# Shaping a minibinder for an ImmA/IrrE family metallo-endopeptidase

A methionine on one of the target's helices offers its long, greasy side chain to an incoming binder. Nearby lie a nonpolar groove, a pair of arginines and the edge of a strand. The target is an ImmA/IrrE family metallo-endopeptidase from Microbacteriaceae, possibly a single domain of the protein.

Target sequence: MGLTVVHAPIRTAHELWLPERNTIVVRSGLRRVHDRSALAHGIAHAMLGHEDARPKHEVQADRVAASNLIDLDECREVMKWAPDCARLARELDVSTRLARVFLNVHGLAG

Starting binder, 68 residues: QFHFSFFDEFFSPKQRKELEELLKKLFKIAKKAKNGDPKAKKELRKAFQKVVDYIVDVREEFLKKLKQ

Modelled complex:
Amino acid sequence: MGLTVVHAPIRTAHELWLPERNTIVVRSGLRRVHDRSALAHGIAHAMLGHEDARPKHEVQADRVAASNLIDLDECREVMKWAPDCARLARELDVSTRLARVFLNVHGLAG
Amino acid sequence: QFHFSFFDEFFSPKQRKELEELLKKLFKIAKKAKNGDPKAKKELRKAFQKVVDYIVDVREEFLKKLKQ
Repeated sequence: MGLTVVHAPIRTAHELWLPERNTIVVRSGLRRVHDRSALAHGIAHAMLGHEDARPKHEVQADRVAASNLIDLDECREVMKWAPDCARLARELDVSTRLARVFLNVHGLAG
Repeated sequence: QFHFSFFDEFFSPKQRKELEELLKKLFKIAKKAKNGDPKAKKELRKAFQKVVDYIVDVREEFLKKLKQ
């Protein structure tokens, strides 16, 4: 299986998965945390073998990306002093969206 | 078979080959984790982050050299 990663000045999203070309397109100019999170989401699509862009595929990709970028033990330790999602995301080096996904998956959303 | 290509100009041929090896390892571990091997989940997280961080780090290093 071939995989292509391209950075381009797209405006519609941080990341696009193009299953026909097995390609991840990441928005150029993103800060590291968003670049990292967008790449993770796209790589999750590739790992899951997604052949189209369906809403359930986006949910699955978010869950895989969050679960692989965030360590549960580390998350619990940080939550002891940074319980709000925005600060937690910053400390875990992920987007706020992926941090929220992780909390929901683990029943930690408060 | 596996085809891997990068369209970004900031990857050298050596960096491209290194990333291809990281991706091969990631997908191999992902298959083990999908088959229910609990030890593979921790390995998967490490391999996944290596791929993501390698791409981000290579891009950041390239951009730093342009800035000098």

All structures and binding outcomes here are computed predictions, not measurements.

The binder pairs its N-terminal strand with the target's strand and lays two helices against the site. Each mutant is compared with the parent sequence, the best design up to that point. Mutations are always in the binder.

## L26V/V56A

Leu26, in the first helix, touches target Met47, while Val56, in the second, lies against target Arg32 and Arg36. Is predicted binding tighter or looser after L26V/V56A?

Neither, really, so the parent sequence stays. Valine still reaches the methionine, and alanine keeps contact with target Arg32. Both positions seem to tolerate a smaller nonpolar side chain.

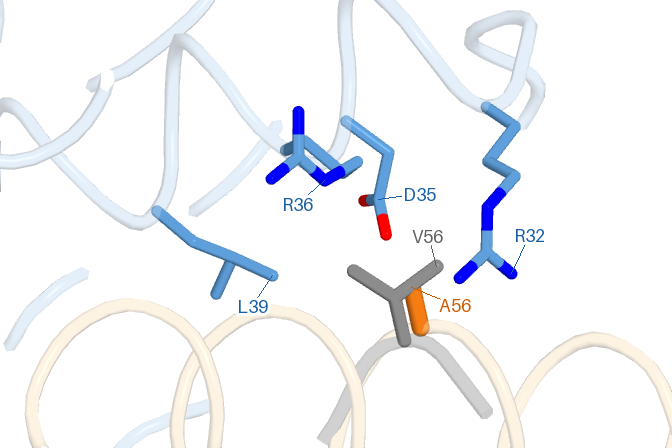
V56A beside target Arg32, Asp35, Arg36 and Leu39, with the old side chain gray, the new one orange and target residues blue. The close-ups each come from a single predicted structure, whose polar contacts are dashed; the discussion ignores those that don't recur across predictions.

## L26S/F48L

Leu26 meets target Met47, and Phe48, in the second helix, sits among target Ala40, Ile43, Met47, Asn68 and Leu69. Is the binder predicted to bind better with L26S/F48L?

No, worse. Serine makes no lasting contact, and leucine reaches only target Met47 and Asn68. Thinner hydrophobic packing is the likely cost, though either mutation could be responsible.

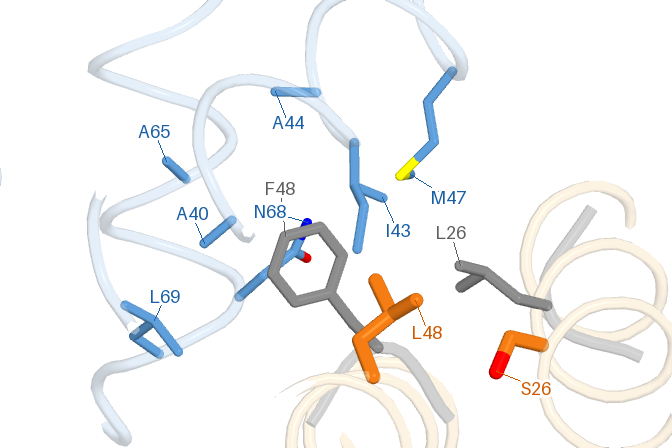
F48L and L26S, with target Ala40, Ile43, Met47, Asn68 and Leu69.

## V56D/E60Q

Val56 rests against target Arg32 and Arg36, and Glu60, one turn along, forms a salt bridge with the former. Does modelled binding get worse or better with V56D/E60Q?

Most likely neither. Asp56 pairs with both arginines but approaches the like charge of target Asp35. Meanwhile, binder positions 53, 57 and 60 lose their bridges to target Arg32, so gains and losses may cancel.

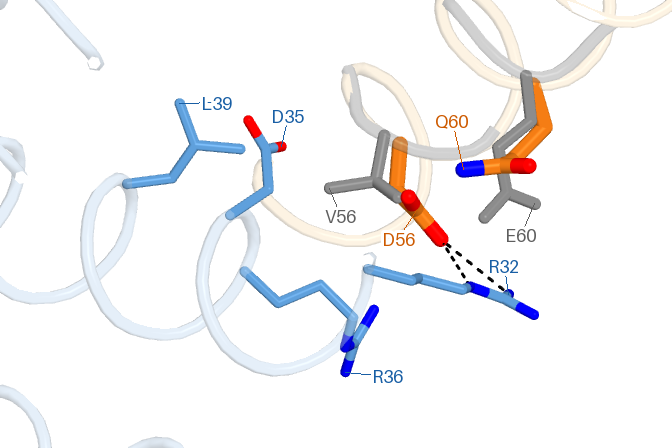
V56D and E60Q, with target Arg32, Asp35, Arg36 and Leu39.

## F7R/I55M

Phe7, on the strand, grazes target Thr4 and Val5. Ile55, in the second helix, touches target Leu39. Should we expect tighter or looser binding after F7R/I55M?

Tighter, and this mutant becomes the parent sequence. Arg7 lies against target Thr4 and makes a backbone hydrogen bond with target Val5. Met55 spans target Val5, Leu39 and Ile43, as suits a long, flexible nonpolar chain. Either change or both may help.

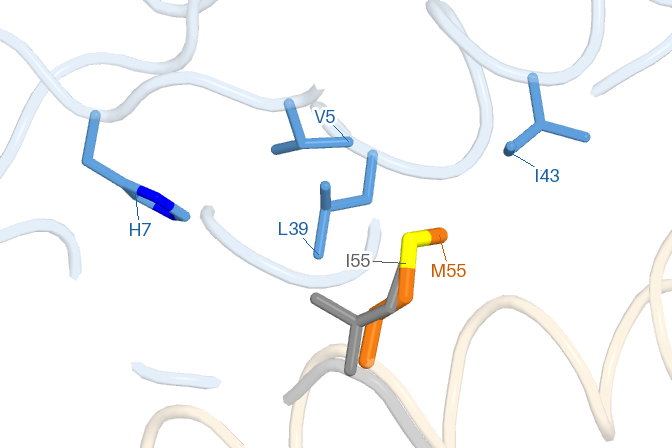
I55M, with target Val5, His7, Leu39 and Ile43.

## V56L/R59L

Val56 touches the target's arginine pair. Arg59, on the same helix, hydrogen-bonds to target His7 and contacts target Asp35. Does the binder bind better in the prediction with V56L/R59L?

No, far worse. Leu59 still touches the histidine but loses the hydrogen bond and the aspartate contact. Leu56 reaches further, to target Asp35 and Leu39. Two leucines probably suit this largely charged patch poorly.

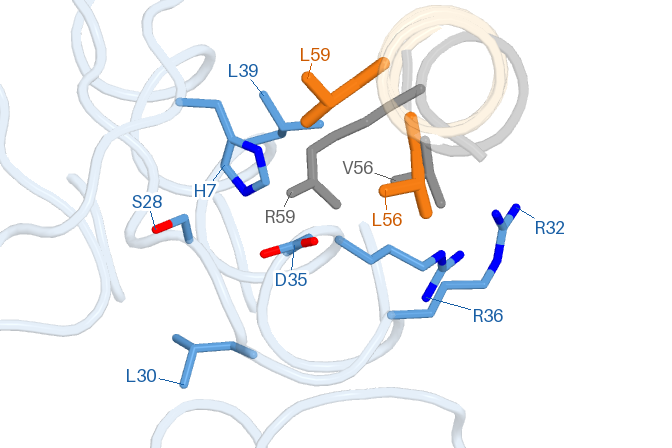
V56L and R59L, with target His7, Arg32, Asp35, Arg36 and Leu39.

## F6L/R7Q

On the strand, Phe6 leans on target Val5, while Arg7 touches target Thr4 and bonds to the Val5 backbone. Is binding predicted to worsen or improve with F6L/R7Q?

Most likely neither, and the parent sequence stands. Leu6 only skims the valine, and Gln7 keeps the threonine contact without the backbone bond. Neither original side chain appears essential here.

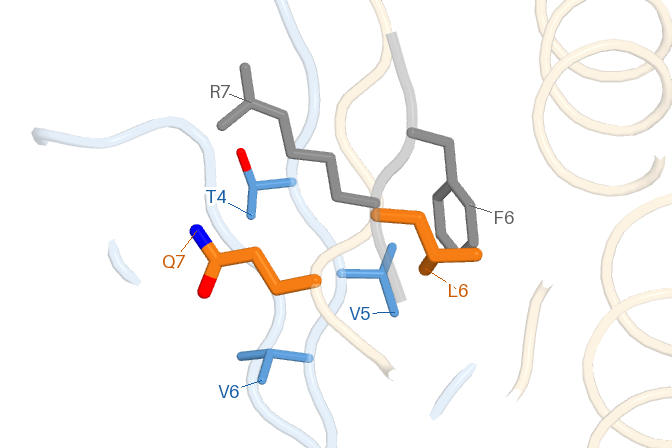
R7Q and F6L near target Thr4, Val5 and Val6, with the old binder overlaid on the new pose.

## S5N/R45K

Ser5 pairs through its backbone with target Leu3. Arg45, in the second helix, touches target Asn68 and forms a salt bridge with target Asp71. Is computed binding tighter or looser after S5N/R45K?

Tighter, so both mutations carry forward. Asn5 makes backbone bonds with target Leu3 and Val5 and touches target Thr4. Lys45 trades the salt bridge for a hydrogen bond to the backbone of target Ile70. Fuller strand pairing may contribute, as may this new anchor on the target's loop.

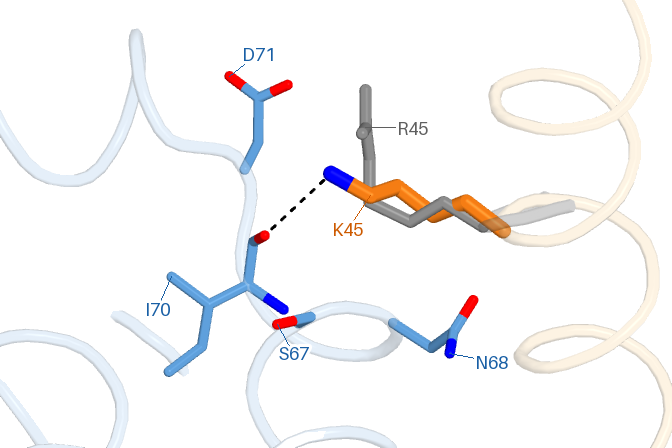
R45K, with target Ser67, Asn68, Ile70 and Asp71.

## F6V/S12T

Phe6 contacts target Val5, while Ser12, in the loop after the strand, has no regular partner on the target. Is the binder expected to bind better with F6V/S12T?

No, about the same, and neither mutation is kept. Val6 brushes target Val5, and Thr12 makes no lasting contact. Again the ring at position 6 looks dispensable.

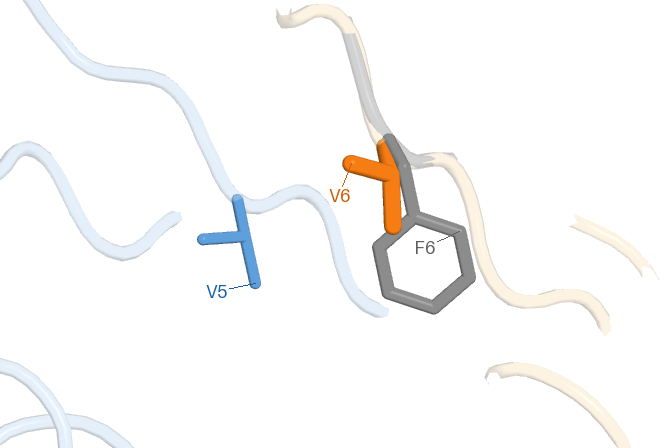
F6V beside target Val5.

## F6V/D8I

Phe6 touches target Val5. Asp8, just past the strand, contacts target Val6 and hydrogen-bonds to target His7. Does predicted binding get worse or better with F6V/D8I?

Better, most likely, making this the new parent sequence. Ile8 settles against target Val5, and Val6 of the binder grazes target Leu3. The strand pairing adjusts, adding backbone bonds from binder Asn5 to target Met1 and from binder Arg7 to target Leu3. Since F6V changes little alongside S12T, the hydrophobic isoleucine is the likelier cause.

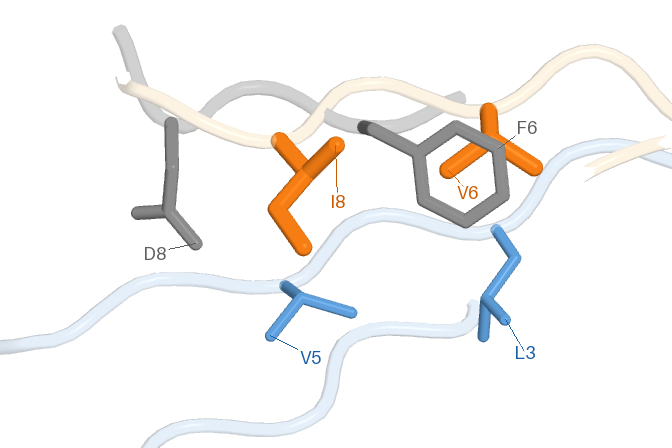
D8I and F6V near target Leu3 and Val5, with the old binder overlaid on the new pose.

## Q49N/D57E

In the second helix, Gln49 bonds to the backbone of target Asn68 and rests on target Leu69. Asp57 forms a salt bridge with target Arg32. Is modelled binding tighter or looser after Q49N/D57E?

Looser. The shorter Asn49 keeps the hydrogen bond but misses the leucine. Glu57 loses its bridge, as does binder Glu60. Side-chain length may matter even when the chemistry is preserved.

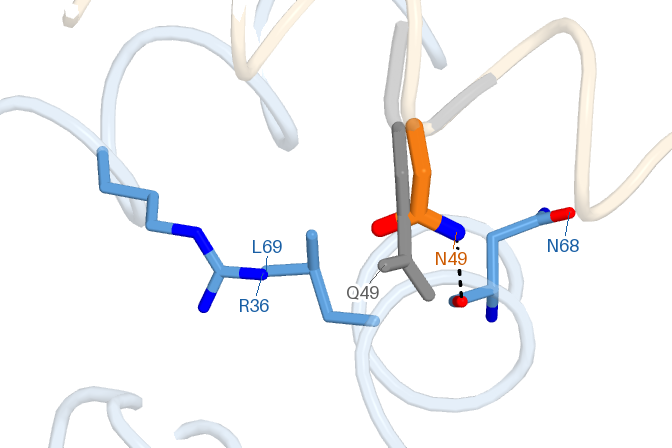
Q49N, with target Arg36, Asn68 and Leu69.

## E9P/L23H

Glu9, in the loop, lightly touches target Val5 and His7. Leu23, in the first helix, skims target Leu3 and Ile43. Does E9P/L23H make the binder bind better in the prediction?

No, far worse. Pro9 leaves the target, and binder Phe4 and Asn5 lose their hold on target Met1. His23 retains only faint contacts. Proline may distort the strand's exit, and histidine may fit its nonpolar surroundings badly.

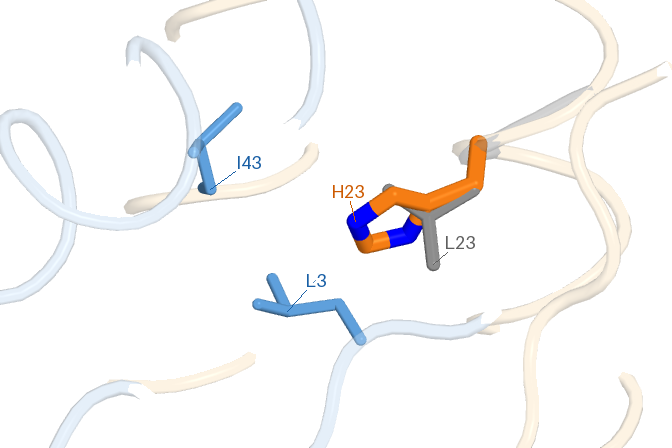
L23H, with target Leu3 and Ile43.

## S12T/R16Q

Neither Ser12 in the loop nor Arg16 in the first helix consistently touches the target. Is binding expected to get worse or better with S12T/R16Q?

Worse, most likely. The replacements also stay clear of the target, and the contacts offer no explanation.

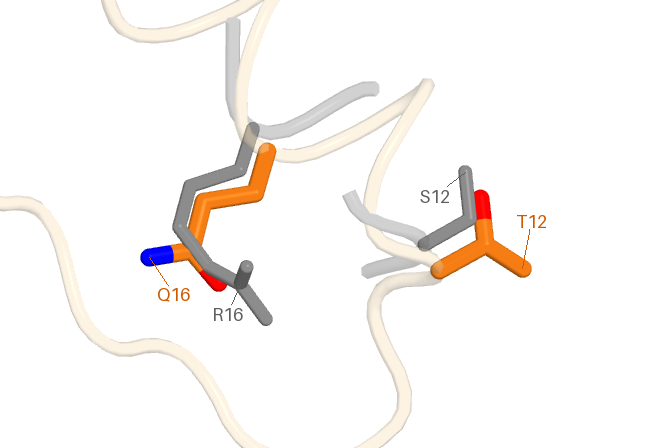
S12T and R16Q, with no target residue near enough to show.

## E9P/E20Q

Glu9 brushes target Val5 and His7, while Glu20, in the first helix, makes no regular target contact. Is predicted binding tighter or looser after E9P/E20Q?

Much looser. Neither new residue holds the target, and binder His3, Phe4 and Asn5 all lose interactions with target Met1. Both proline mutants loosen this end of the strand, which suggests that the rigid residue disturbs pairing from a distance.

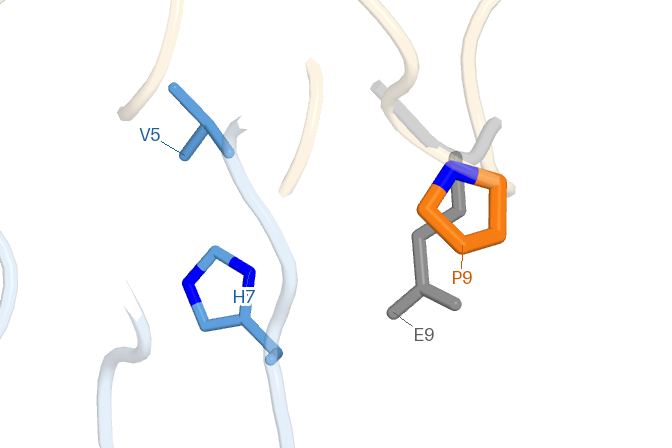
E9P, with target Val5 and His7.

## F48W/Q49E

Phe48 fills the groove lined by target Ala40, Ile43, Met47, Ala65, Asn68 and Leu69. Gln49 engages the last two. Is the binder computed to bind better with F48W/Q49E?

No, worse. Tryptophan reaches target Ala44 and Val64 but leaves Ala65 and Leu69, and binder Val51 and Met55 come off target Ile43. Glu49 swaps its contacts for a salt bridge with target Arg36. The larger ring may displace the helix, and glutamate cannot donate glutamine's hydrogen bond.

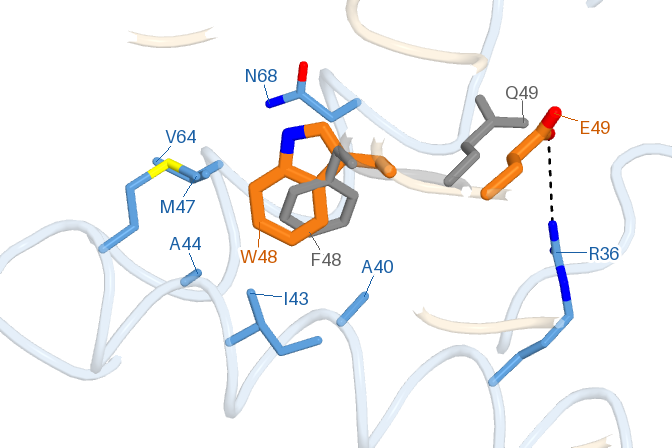
F48W and Q49E, with target Arg36, Ala40, Ile43, Ala44, Met47, Val64 and Asn68.

## A30I/Q49T

Ala30, in the first helix, just reaches target Met47. Gln49 holds target Asn68 and Leu69. Does modelled binding worsen or improve with A30I/Q49T?

It most likely worsens, although Ile30 makes fuller contact with the methionine. Thr49 keeps the backbone bond but misses target Leu69. Every replacement of Gln49 loses that contact, a plausible shared cause, though none is tested alone.

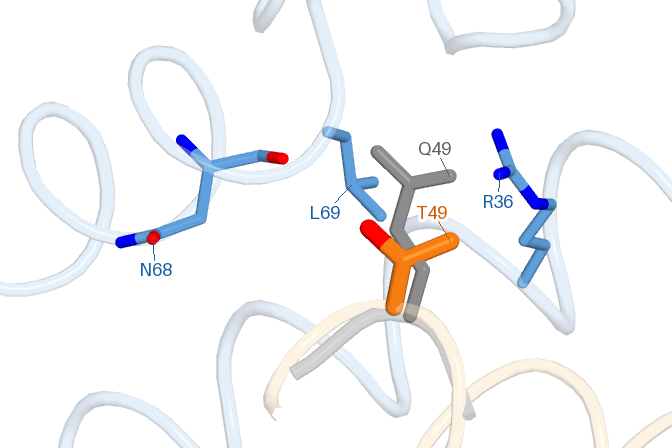
Q49T, with target Arg36, Asn68 and Leu69.

## E9D/R59H

Glu9 grazes target Val5 and His7, and Arg59 lies against that same histidine. Should we expect tighter or looser binding after E9D/R59H?

Looser. Asp9 brushes only the valine, while His59 gains hydrogen bonds with target His7 and Asp35. The contacts do not readily explain the decline.

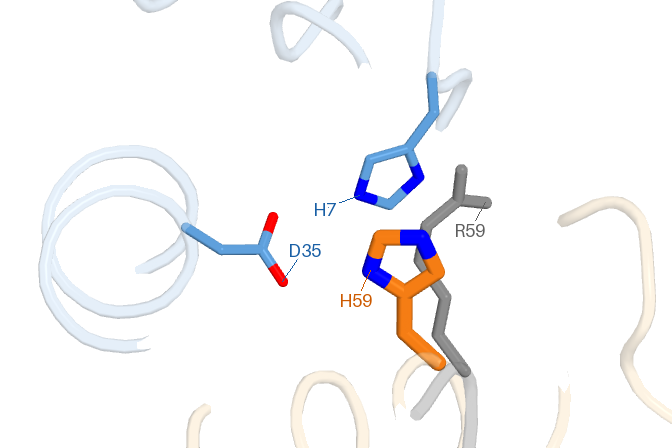
R59H, with target His7 and Asp35.

## F4M/I8W

Phe4, on the strand, covers target Met1, and Ile8 sits against target Val5. Is the binder predicted to bind better with F4M/I8W?

No, worse. Met4 has no lasting target contact, and Trp8 gains no new partner for its bulk. Losing the ring against the target's methionine may be part of the cost.

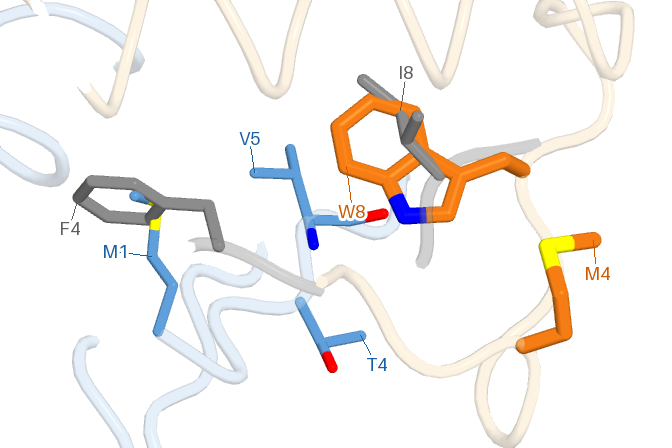
I8W and F4M, with target Met1, Thr4 and Val5.

## A30G/L44F

Ala30 skims target Met47, and Leu44, in the second helix, lightly touches target Met47 and Asn68. Does computed binding get worse or better with A30G/L44F?

Worse, most likely. Gly30 remains marginal. Phe44 presses on both target residues, but binder Phe48 loses the methionine. The new ring may crowd its neighbor, and glycine may weaken the first helix.

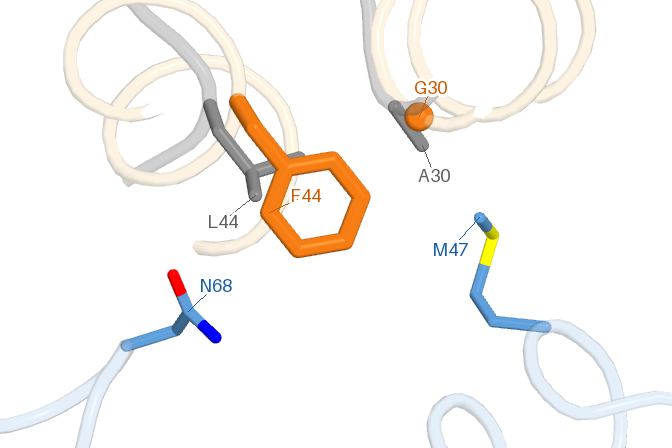
L44F and A30G, with target Met47 and Asn68.

## What this target wants from a binder

The best design is the F6V/D8I mutant, carrying S5N/F6V/F7R/D8I/R45K/I55M in all. Its modelled interface is confident, and it is predicted to bind far better than the starting design.

Final sequence: QFHFNVRIEFFSPKQRKELEELLKKLFKIAKKAKNGDPKAKKELKKAFQKVVDYMVDVREEFLKKLKQ

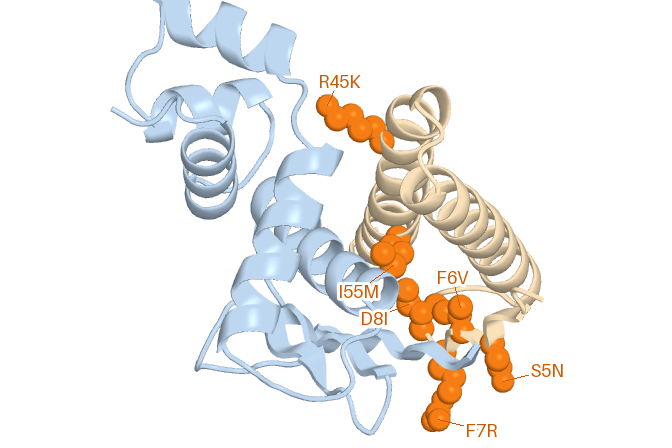
The final complex, with the target pale blue, the binder pale orange and side chains that differ from the start as orange spheres.

The predictions favor a binder strand whose positions 3, 5 and 7 pair through the backbone with target Met1, Leu3 and Val5, flanked by hydrophobic Phe4 and Ile8. Position 6 can be small.

In the groove, they favor phenylalanine at binder position 48, supported by nonpolar Leu26 and Phe27 against target Met47, and by Val51, Val52 and Met55 along the same target helix. At the rim, binder Lys45 and Gln49 donate hydrogen bonds to the target's backbone, with glutamine long enough to reach target Leu69. Binder Asp53, Asp57 and Glu60 complement the target's arginines, with a modest side chain at 56 and arginine at 59 beside target His7.

The predictions argue most strongly against mutants with proline at 9 or leucines at both 56 and 59. Those that resize Phe48 or replace Gln49 also fall back. Because the mutations come in pairs, each single-position preference remains an inference.